Let's begin with a tryptophan. It sits on a strand of our target, a VOC family protein from Sphingomonadaceae, offering a broad aromatic surface with glutamates and arginines nearby. Our binder is a nanobody, numbered sequentially along its chain rather than by an antibody scheme. Every structure and outcome you'll see is a computed prediction, with nothing measured in an assay.

Here is the target: MSRLYGNAIQAGYLVEALEPAIAFWTGTLGIGPFFVMPPPQFAWLRHDGQETERTDIIGQVALAQSGDIQIELIVPGPDASTYRDFLAGGGRGMHHLGMASDRFDDQRSAAIASGMTVATEGATQRTRFAYLQPPPDAPGPIIELIDMVPVMTEIYERVRAASQGWDGRDPMRAY

And here is the starting nanobody: QVQLQESGGGLVQAGGSLRLSCAASGNTSSIITMGWYRQAPGKEREFVAAIFKSGKTNYADSVKGRFTISRDNAKNTVYLQMNSLKPEDTAVYYCASRSYDYWGQGTQVTVSS

Backbone model:
Amino acid sequence: MSRLYGNAIQAGYLVEALEPAIAFWTGTLGIGPFFVMPPPQFAWLRHDGQETERTDIIGQVALAQSGDIQIELIVPGPDASTYRDFLAGGGRGMHHLGMASDRFDDQRSAAIASGMTVATEGATQRTRFAYLQPPPDAPGPIIELIDMVPVMTEIYERVRAASQGWDGRDPMRAY
Amino acid sequence: QVQLQESGGGLVQAGGSLRLSCAASGNTSSIITMGWYRQAPGKEREFVAAIFKSGKTNYADSVKGRFTISRDNAKNTVYLQMNSLKPEDTAVYYCASRSYDYWGQGTQVTVSS
């Protein structure tokens, strides 16, 4: 548990293609099953402090649970985002830690006051999120604050329930 | 700076219709996205609908097919046409712009059964 930002509940990974990534995670790592989520529908999106209509930032996303940590696989969309900036800077693989926020506005403000920068943020039909970039010299991760409203808890519990005693069959599921 | 003023709320019987308006004033030329949110007593504020400058729209699942968001750029006004209203649509409806940075003060919608 972060004393400031809630529990770290998710490790987010950028992948080039969803099916090969799921095959690796389920086959080689034994983590699954993965649920392919419907694309987000944005109420608004802001990137680098600028509100934008270019909301195609996630091409595909899939979720699985490994014990107490959720694995999120993201195929980025073509529009500008923290995902595209990460790749352009030479980053690969793990992109962020997802934090279960219970005081979203306060925690976002506290992160900014501590020197983090909001790279990409928005609201979807289900919740709000904010990607926080550490200062350039800090050896820290990108953090995603996820506003943990009841619908998000329901989604994550369904993903967790499927992982309980999973036998390796049917590794890629529609949510 | 932008100011938002909601209007059009009121009391309506189930199955009825209402049209909400949100007039934007101030530095409105930079507004990309306008939207409606609602909050029922004892519940968290929830997304209802959004409209982009391009005319692209998104809706919460609970209102899809019943509510229509529209925009008059010349008047800097966004509308929410609410049809087939249900008691569970009862809430204070808030207009929002430029993400959640600008909010109106809200307008009450009450749907009697």

That tryptophan is the target's Trp44, and the binder's Thr33, Ser99 and Tyr100 rest against it. The binder's CDR2 follows the target's loops at Gln41, Phe42, Glu53 and Thr55, while its Asp61 and Asp101 form salt bridges with the target's Arg126 and Arg46. Each variant is built on the best design so far, which we'll call the template.

Lys53Leu + Ser99Phe, compared with the starting template, is predicted to reduce affinity sharply. In CDR2, Lys53 hydrogen bonds through its backbone to the target's Glu53, and in CDR3, Ser99 lies against Trp44. The variant cannot be placed reliably on the target. Perhaps phenylalanine is too bulky, or the lysine's charge matters near the glutamates, but we can't separate the two mutations.

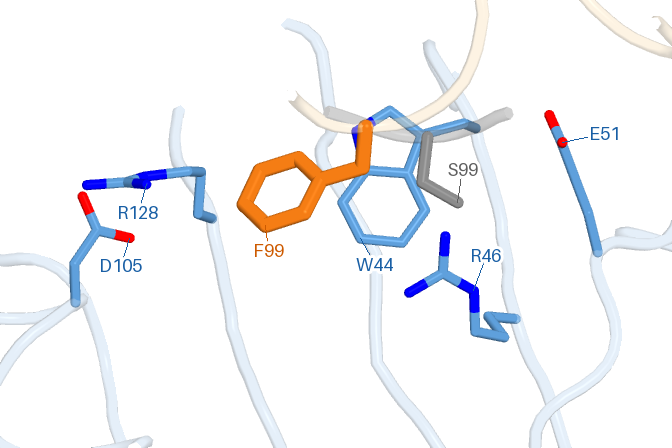
Ser99Phe near the target's Trp44, Arg46 and Glu51, with the old side chain in gray, the new one in orange and target residues in blue. Only one of the repeated predictions is pictured each time, with dashes for its possible hydrogen bonds; a bond that most other predictions lack is treated as absent in the text.

Introducing Asn58His + Asp101Glu lowers the predicted affinity. Asn58, in CDR2, leans on the target's Gln41 and hydrogen bonds to the backbone of Phe42, while Asp101, in CDR3, pairs with Arg46. Both replacements are larger and might upset those polar contacts, though the modelled complex is too uncertain to show it.

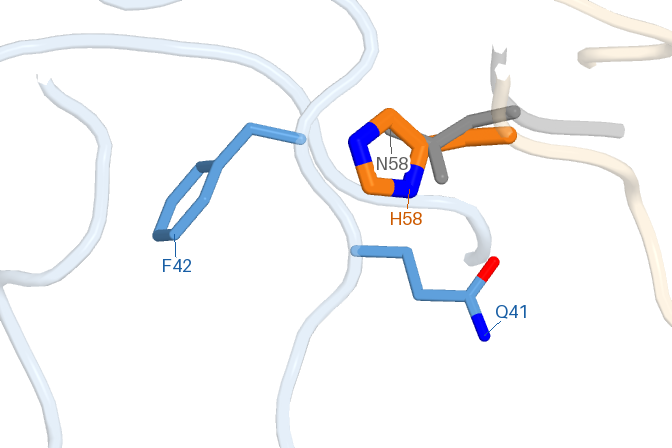
Asn58His beside the target's Gln41 and Phe42.

Now Ser99Trp on its own: a large loss in predicted affinity, again without a trustworthy complex. You might expect a tryptophan to stack on the target's Trp44, but the serine's spot seems to have little room for a ring. That suggests the earlier phenylalanine could have been trouble by itself.

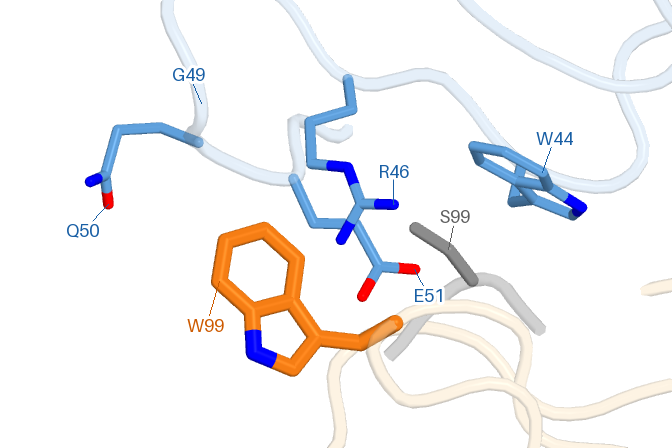
Ser99Trp with the target's Trp44, Arg46 and Glu51.

Phe52Thr is predicted to weaken binding greatly. This CDR2 phenylalanine lies across the target's Glu53 and Thr55, and with threonine no dependable binding mode emerges. Presumably the short side chain cannot cover the surface that the ring does.

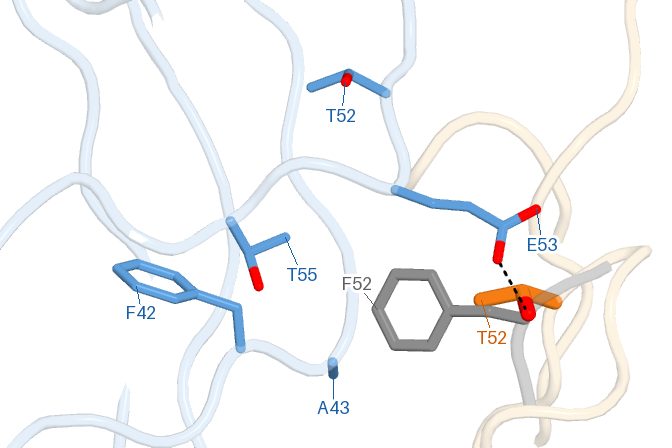
Phe52Thr near the target's Phe42, Glu53 and Thr55.

Putting Ile32Gly into the binder lowers its predicted affinity steeply. Ile32, in CDR1, nestles against the target's Glu51 and Glu53, a reminder that glutamates have hydrocarbon stems to pack on. Glycine leaves the binder's placement uncertain, probably because that packing is gone. We still have our starting template.

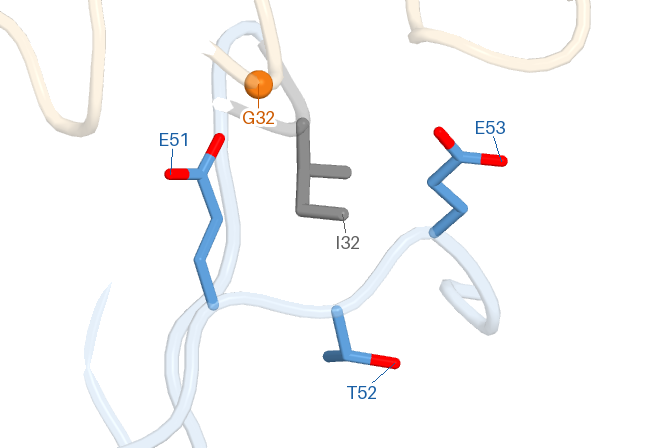
Ile32Gly beside the target's Glu51, Thr52 and Glu53.

Take Arg98Gly: a gain in predicted affinity. Arg98, in CDR3, hydrogen bonds to the target's Arg46 through its backbone. Glycine merely grazes Trp44 and Glu51, and the binder's Thr33 loses a hydrogen bond to Glu51, so the contacts don't explain the gain. Removing a positive charge near Arg46 may help, as may letting the loop relax. This becomes our template.

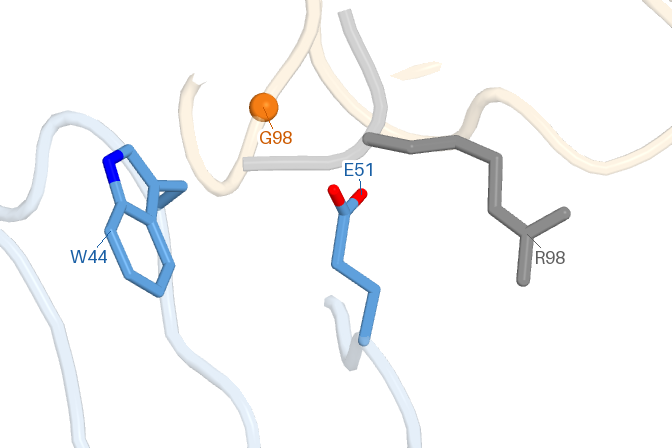
Arg98Gly with the target's Trp44 and Glu51.

Ser99Thr + Asp101Met, against this new template, is expected to reduce affinity. Ser99 here hydrogen bonds to the target's Glu51 through both backbone and side chain. Threonine presses against Trp44, Arg46 and Glu51 without those bonds, although the binder's Thr33 recovers its own. Asp101 only brushes Arg46 in this template, and methionine finds no lasting partner. Crowding at 99 or the missing charge at 101 could be responsible.

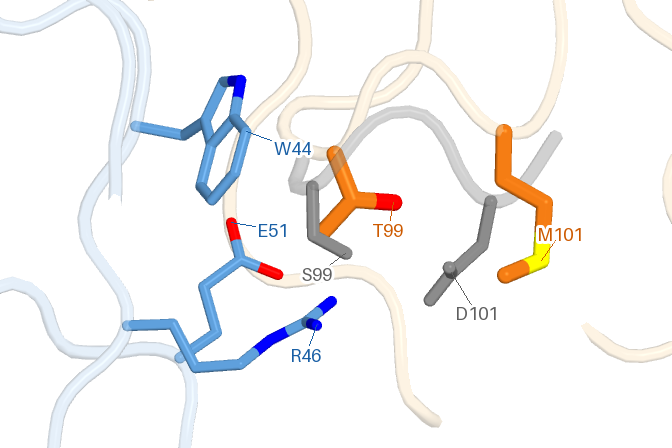
Ser99Thr + Asp101Met near the target's Trp44, Arg46 and Glu51.

Introducing Ser99Gly + Tyr100Phe raises the predicted affinity substantially. Glycine gives up the serine's bonds to the target's Glu51 and only skims Trp44 and Arg46. Phenylalanine sits against Trp44, Ala123 and Arg128, just as tyrosine does. Meanwhile, the binder's Thr33 regains its bond to Glu51, and Asp101 once more forms a salt bridge with Arg46. Two adjacent glycines may let CDR3 settle better, but losing the tyrosine hydroxyl could also contribute. We carry both mutations forward.

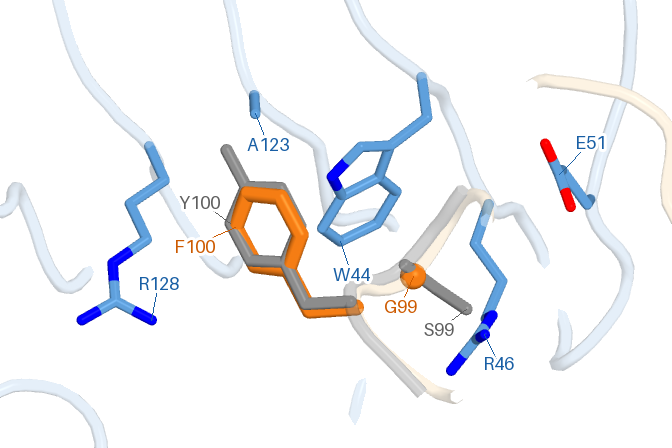
Ser99Gly + Tyr100Phe among the target's Trp44, Arg46, Glu51, Ala123 and Arg128.

With Lys56Ser + Phe100Asp, we see a loss in predicted affinity. In CDR2, serine cannot keep the lysine's hydrogen bond to the target's Thr55, and the binder's Lys53 loses its backbone bond to Glu53. Aspartate at 100 still meets Trp44 but leaves Ala123 and Arg128. A new backbone bond from Gly98 to Arg46 apparently can't offset a loosened CDR2, a charge set against an aromatic ring, or both.

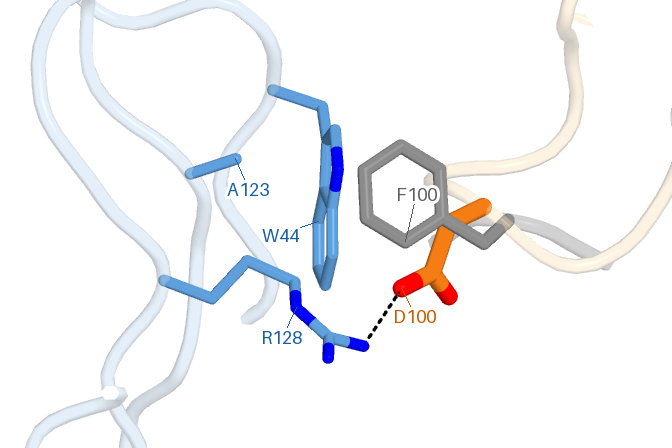
Phe100Asp with the target's Trp44, Ala123 and Arg128.

Gly99Ser + Asp101Glu is predicted to reduce affinity relative to the template. Serine restores fuller contact with the target's Trp44, but glutamate lets go of Arg46. The charge is the same, yet with an extra methylene the salt bridge is absent. Reach may matter here, or the serine may shift the loop.

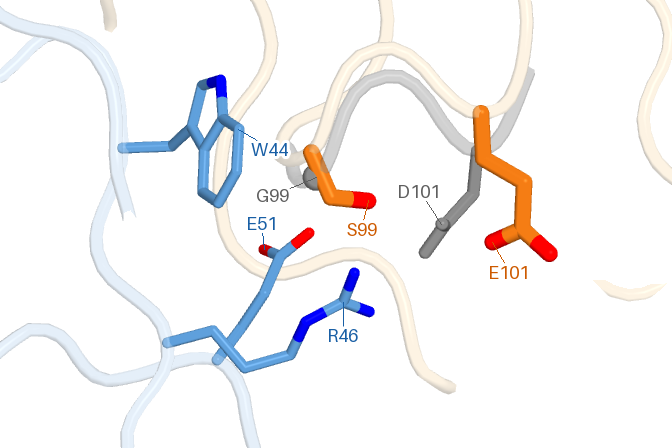
Gly99Ser + Asp101Glu near the target's Trp44, Arg46 and Glu51.

Bringing in Lys53Phe + Asp101Asn lowers the predicted affinity markedly. Phenylalanine keeps the backbone hydrogen bond to the target's Glu53, since that needs no particular side chain. Neutral asparagine has only a glancing contact with Arg46 where the salt bridge was. Each mutation removes a charge near an opposite one on the target, and either could account for the drop.

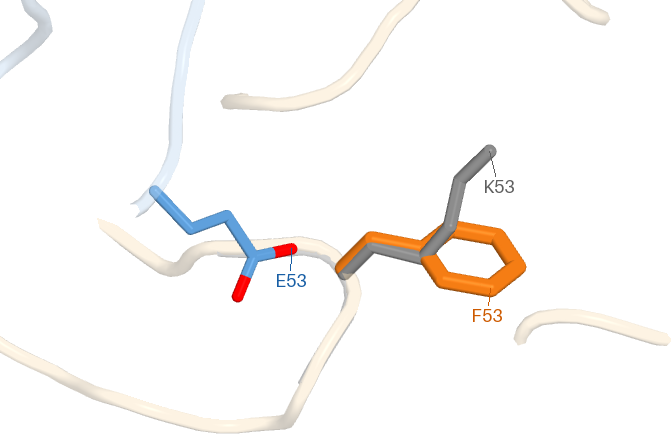
Lys53Phe beside the target's Glu53.

Consider Asn58Thr: a gain in computed affinity. Threonine preserves the contact with the target's Gln41 and the hydrogen bond to the Phe42 backbone, and it adds packing against Phe42. The binder's Phe52 now reaches Phe42 too. A compact side chain with both a hydroxyl and a methyl seems to suit this partly polar, partly greasy spot. We adopt it into the template.

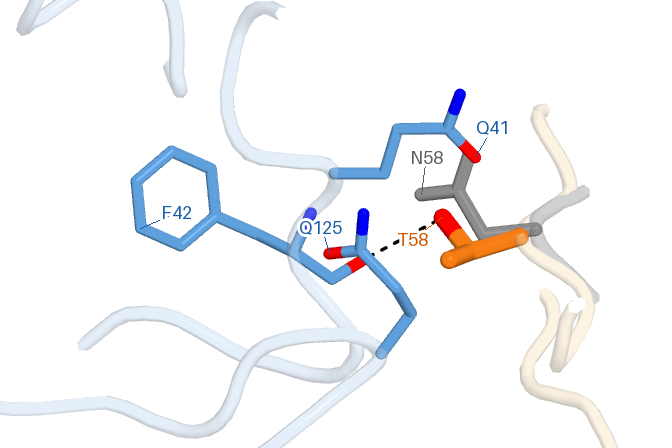
Asn58Thr with the target's Gln41, Phe42 and Gln125.

Phe100Gly is predicted to leave affinity about where it is. The ring's contacts with the target's Trp44 and Ala123 vanish, and the binder's Asp101 comes close to the like-charged Glu51. The contacts don't account for that tolerance, but the ring appears dispensable in this template. That points toward the added charge or Lys56Ser as the cause of the earlier loss with Phe100Asp. With no gain, we keep phenylalanine.

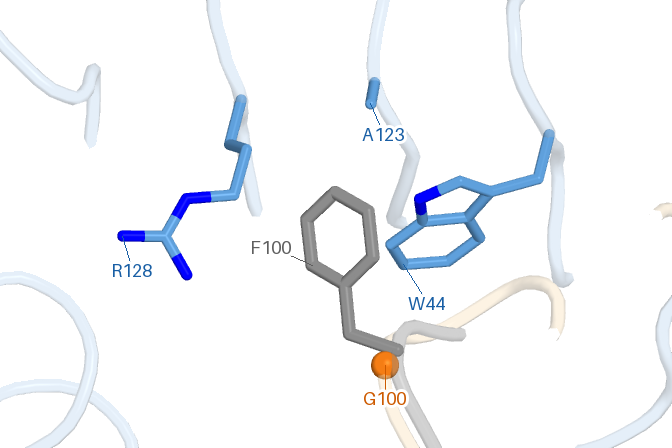
Phe100Gly near the target's Trp44, Ala123 and Arg128.

Introducing Phe52Trp lowers the expected affinity. Tryptophan retains the contacts with the target's Phe42, Glu53 and Thr55 and extends to Ala43 and Trp44. However, the binder's Lys56 loses a hydrogen bond to the Glu53 backbone. The larger ring may nudge CDR2 out of place, so touching more of the target need not help.

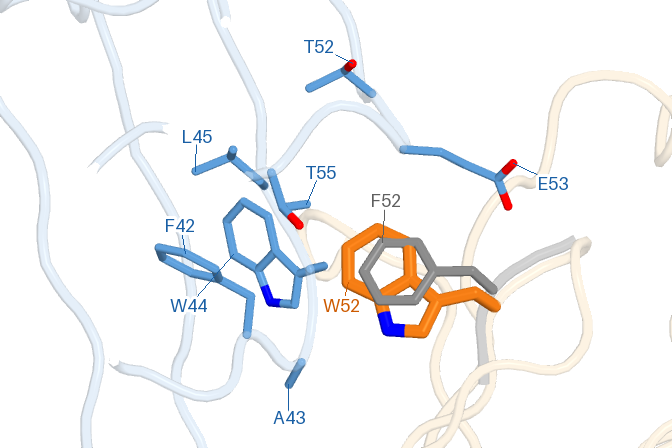
Phe52Trp among the target's Phe42, Ala43, Trp44, Glu53 and Thr55.

And Tyr59Thr: essentially no change in predicted affinity. At this CDR2 position, both side chains make only faint contact with the target's Gln41 and Gln125, so there is probably little to win or lose. The template stays as it is.

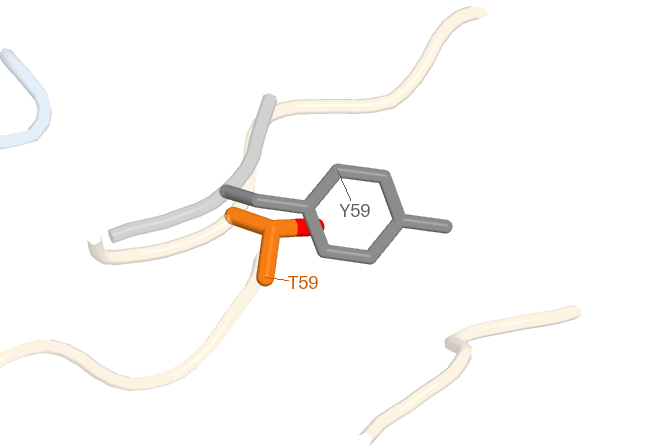
Tyr59Thr, with no target residue close enough to be drawn.

Our best design, then, is Asn58Thr + Arg98Gly + Ser99Gly + Tyr100Phe. It is predicted to bind far better than the starting nanobody, with a confidently modelled interface.

Here is its sequence: QVQLQESGGGLVQAGGSLRLSCAASGNTSSIITMGWYRQAPGKEREFVAAIFKSGKTTYADSVKGRFTISRDNAKNTVYLQMNSLKPEDTAVYYCASGGFDYWGQGTQVTVSS

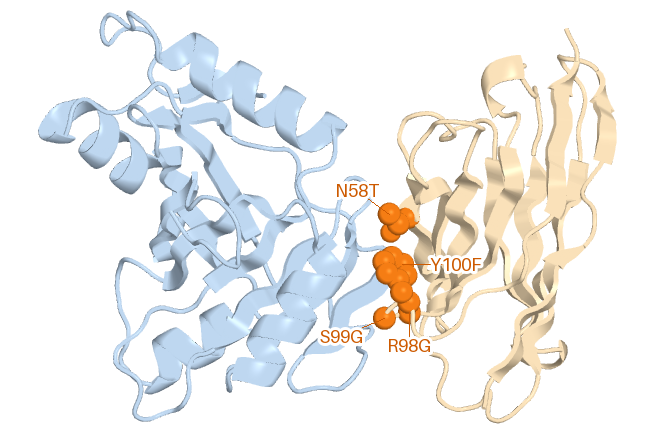
The final complex, with the target in pale blue, the binder in pale orange and the side chains that differ from the start as orange spheres.

So what does this target want? The predictions favor hydrophobic packing along its loops, with isoleucine at binder position 32 against Glu51 and Glu53, and phenylalanine at 52, where threonine seems too small and tryptophan too large. They favor threonine at 58, which both bonds to and packs against the target's Phe42. The binder's Lys53, Ser54 and Lys56 supply hydrogen bonds to Glu53 and Thr55, while its Phe47, Ala50 and Asp61, never varied, hold the edge at Ala43, Gln125 and Arg126.

Around Trp44, which the binder's Thr33 covers, the predictions favor a compact CDR3, with glycines at 98 and 99 and an aspartate at 101 for the target's Arg46. Position 100 accepts phenylalanine or glycine, and 59 seems tolerant. The support for Gly99, Asp101 and the two lysines is less certain, since it rests on paired mutations. Above all, the predictions argue against a bulky ring at 99, against trimming 32 or 52, and against adding contacts at the expense of the hydrogen bonds already in place.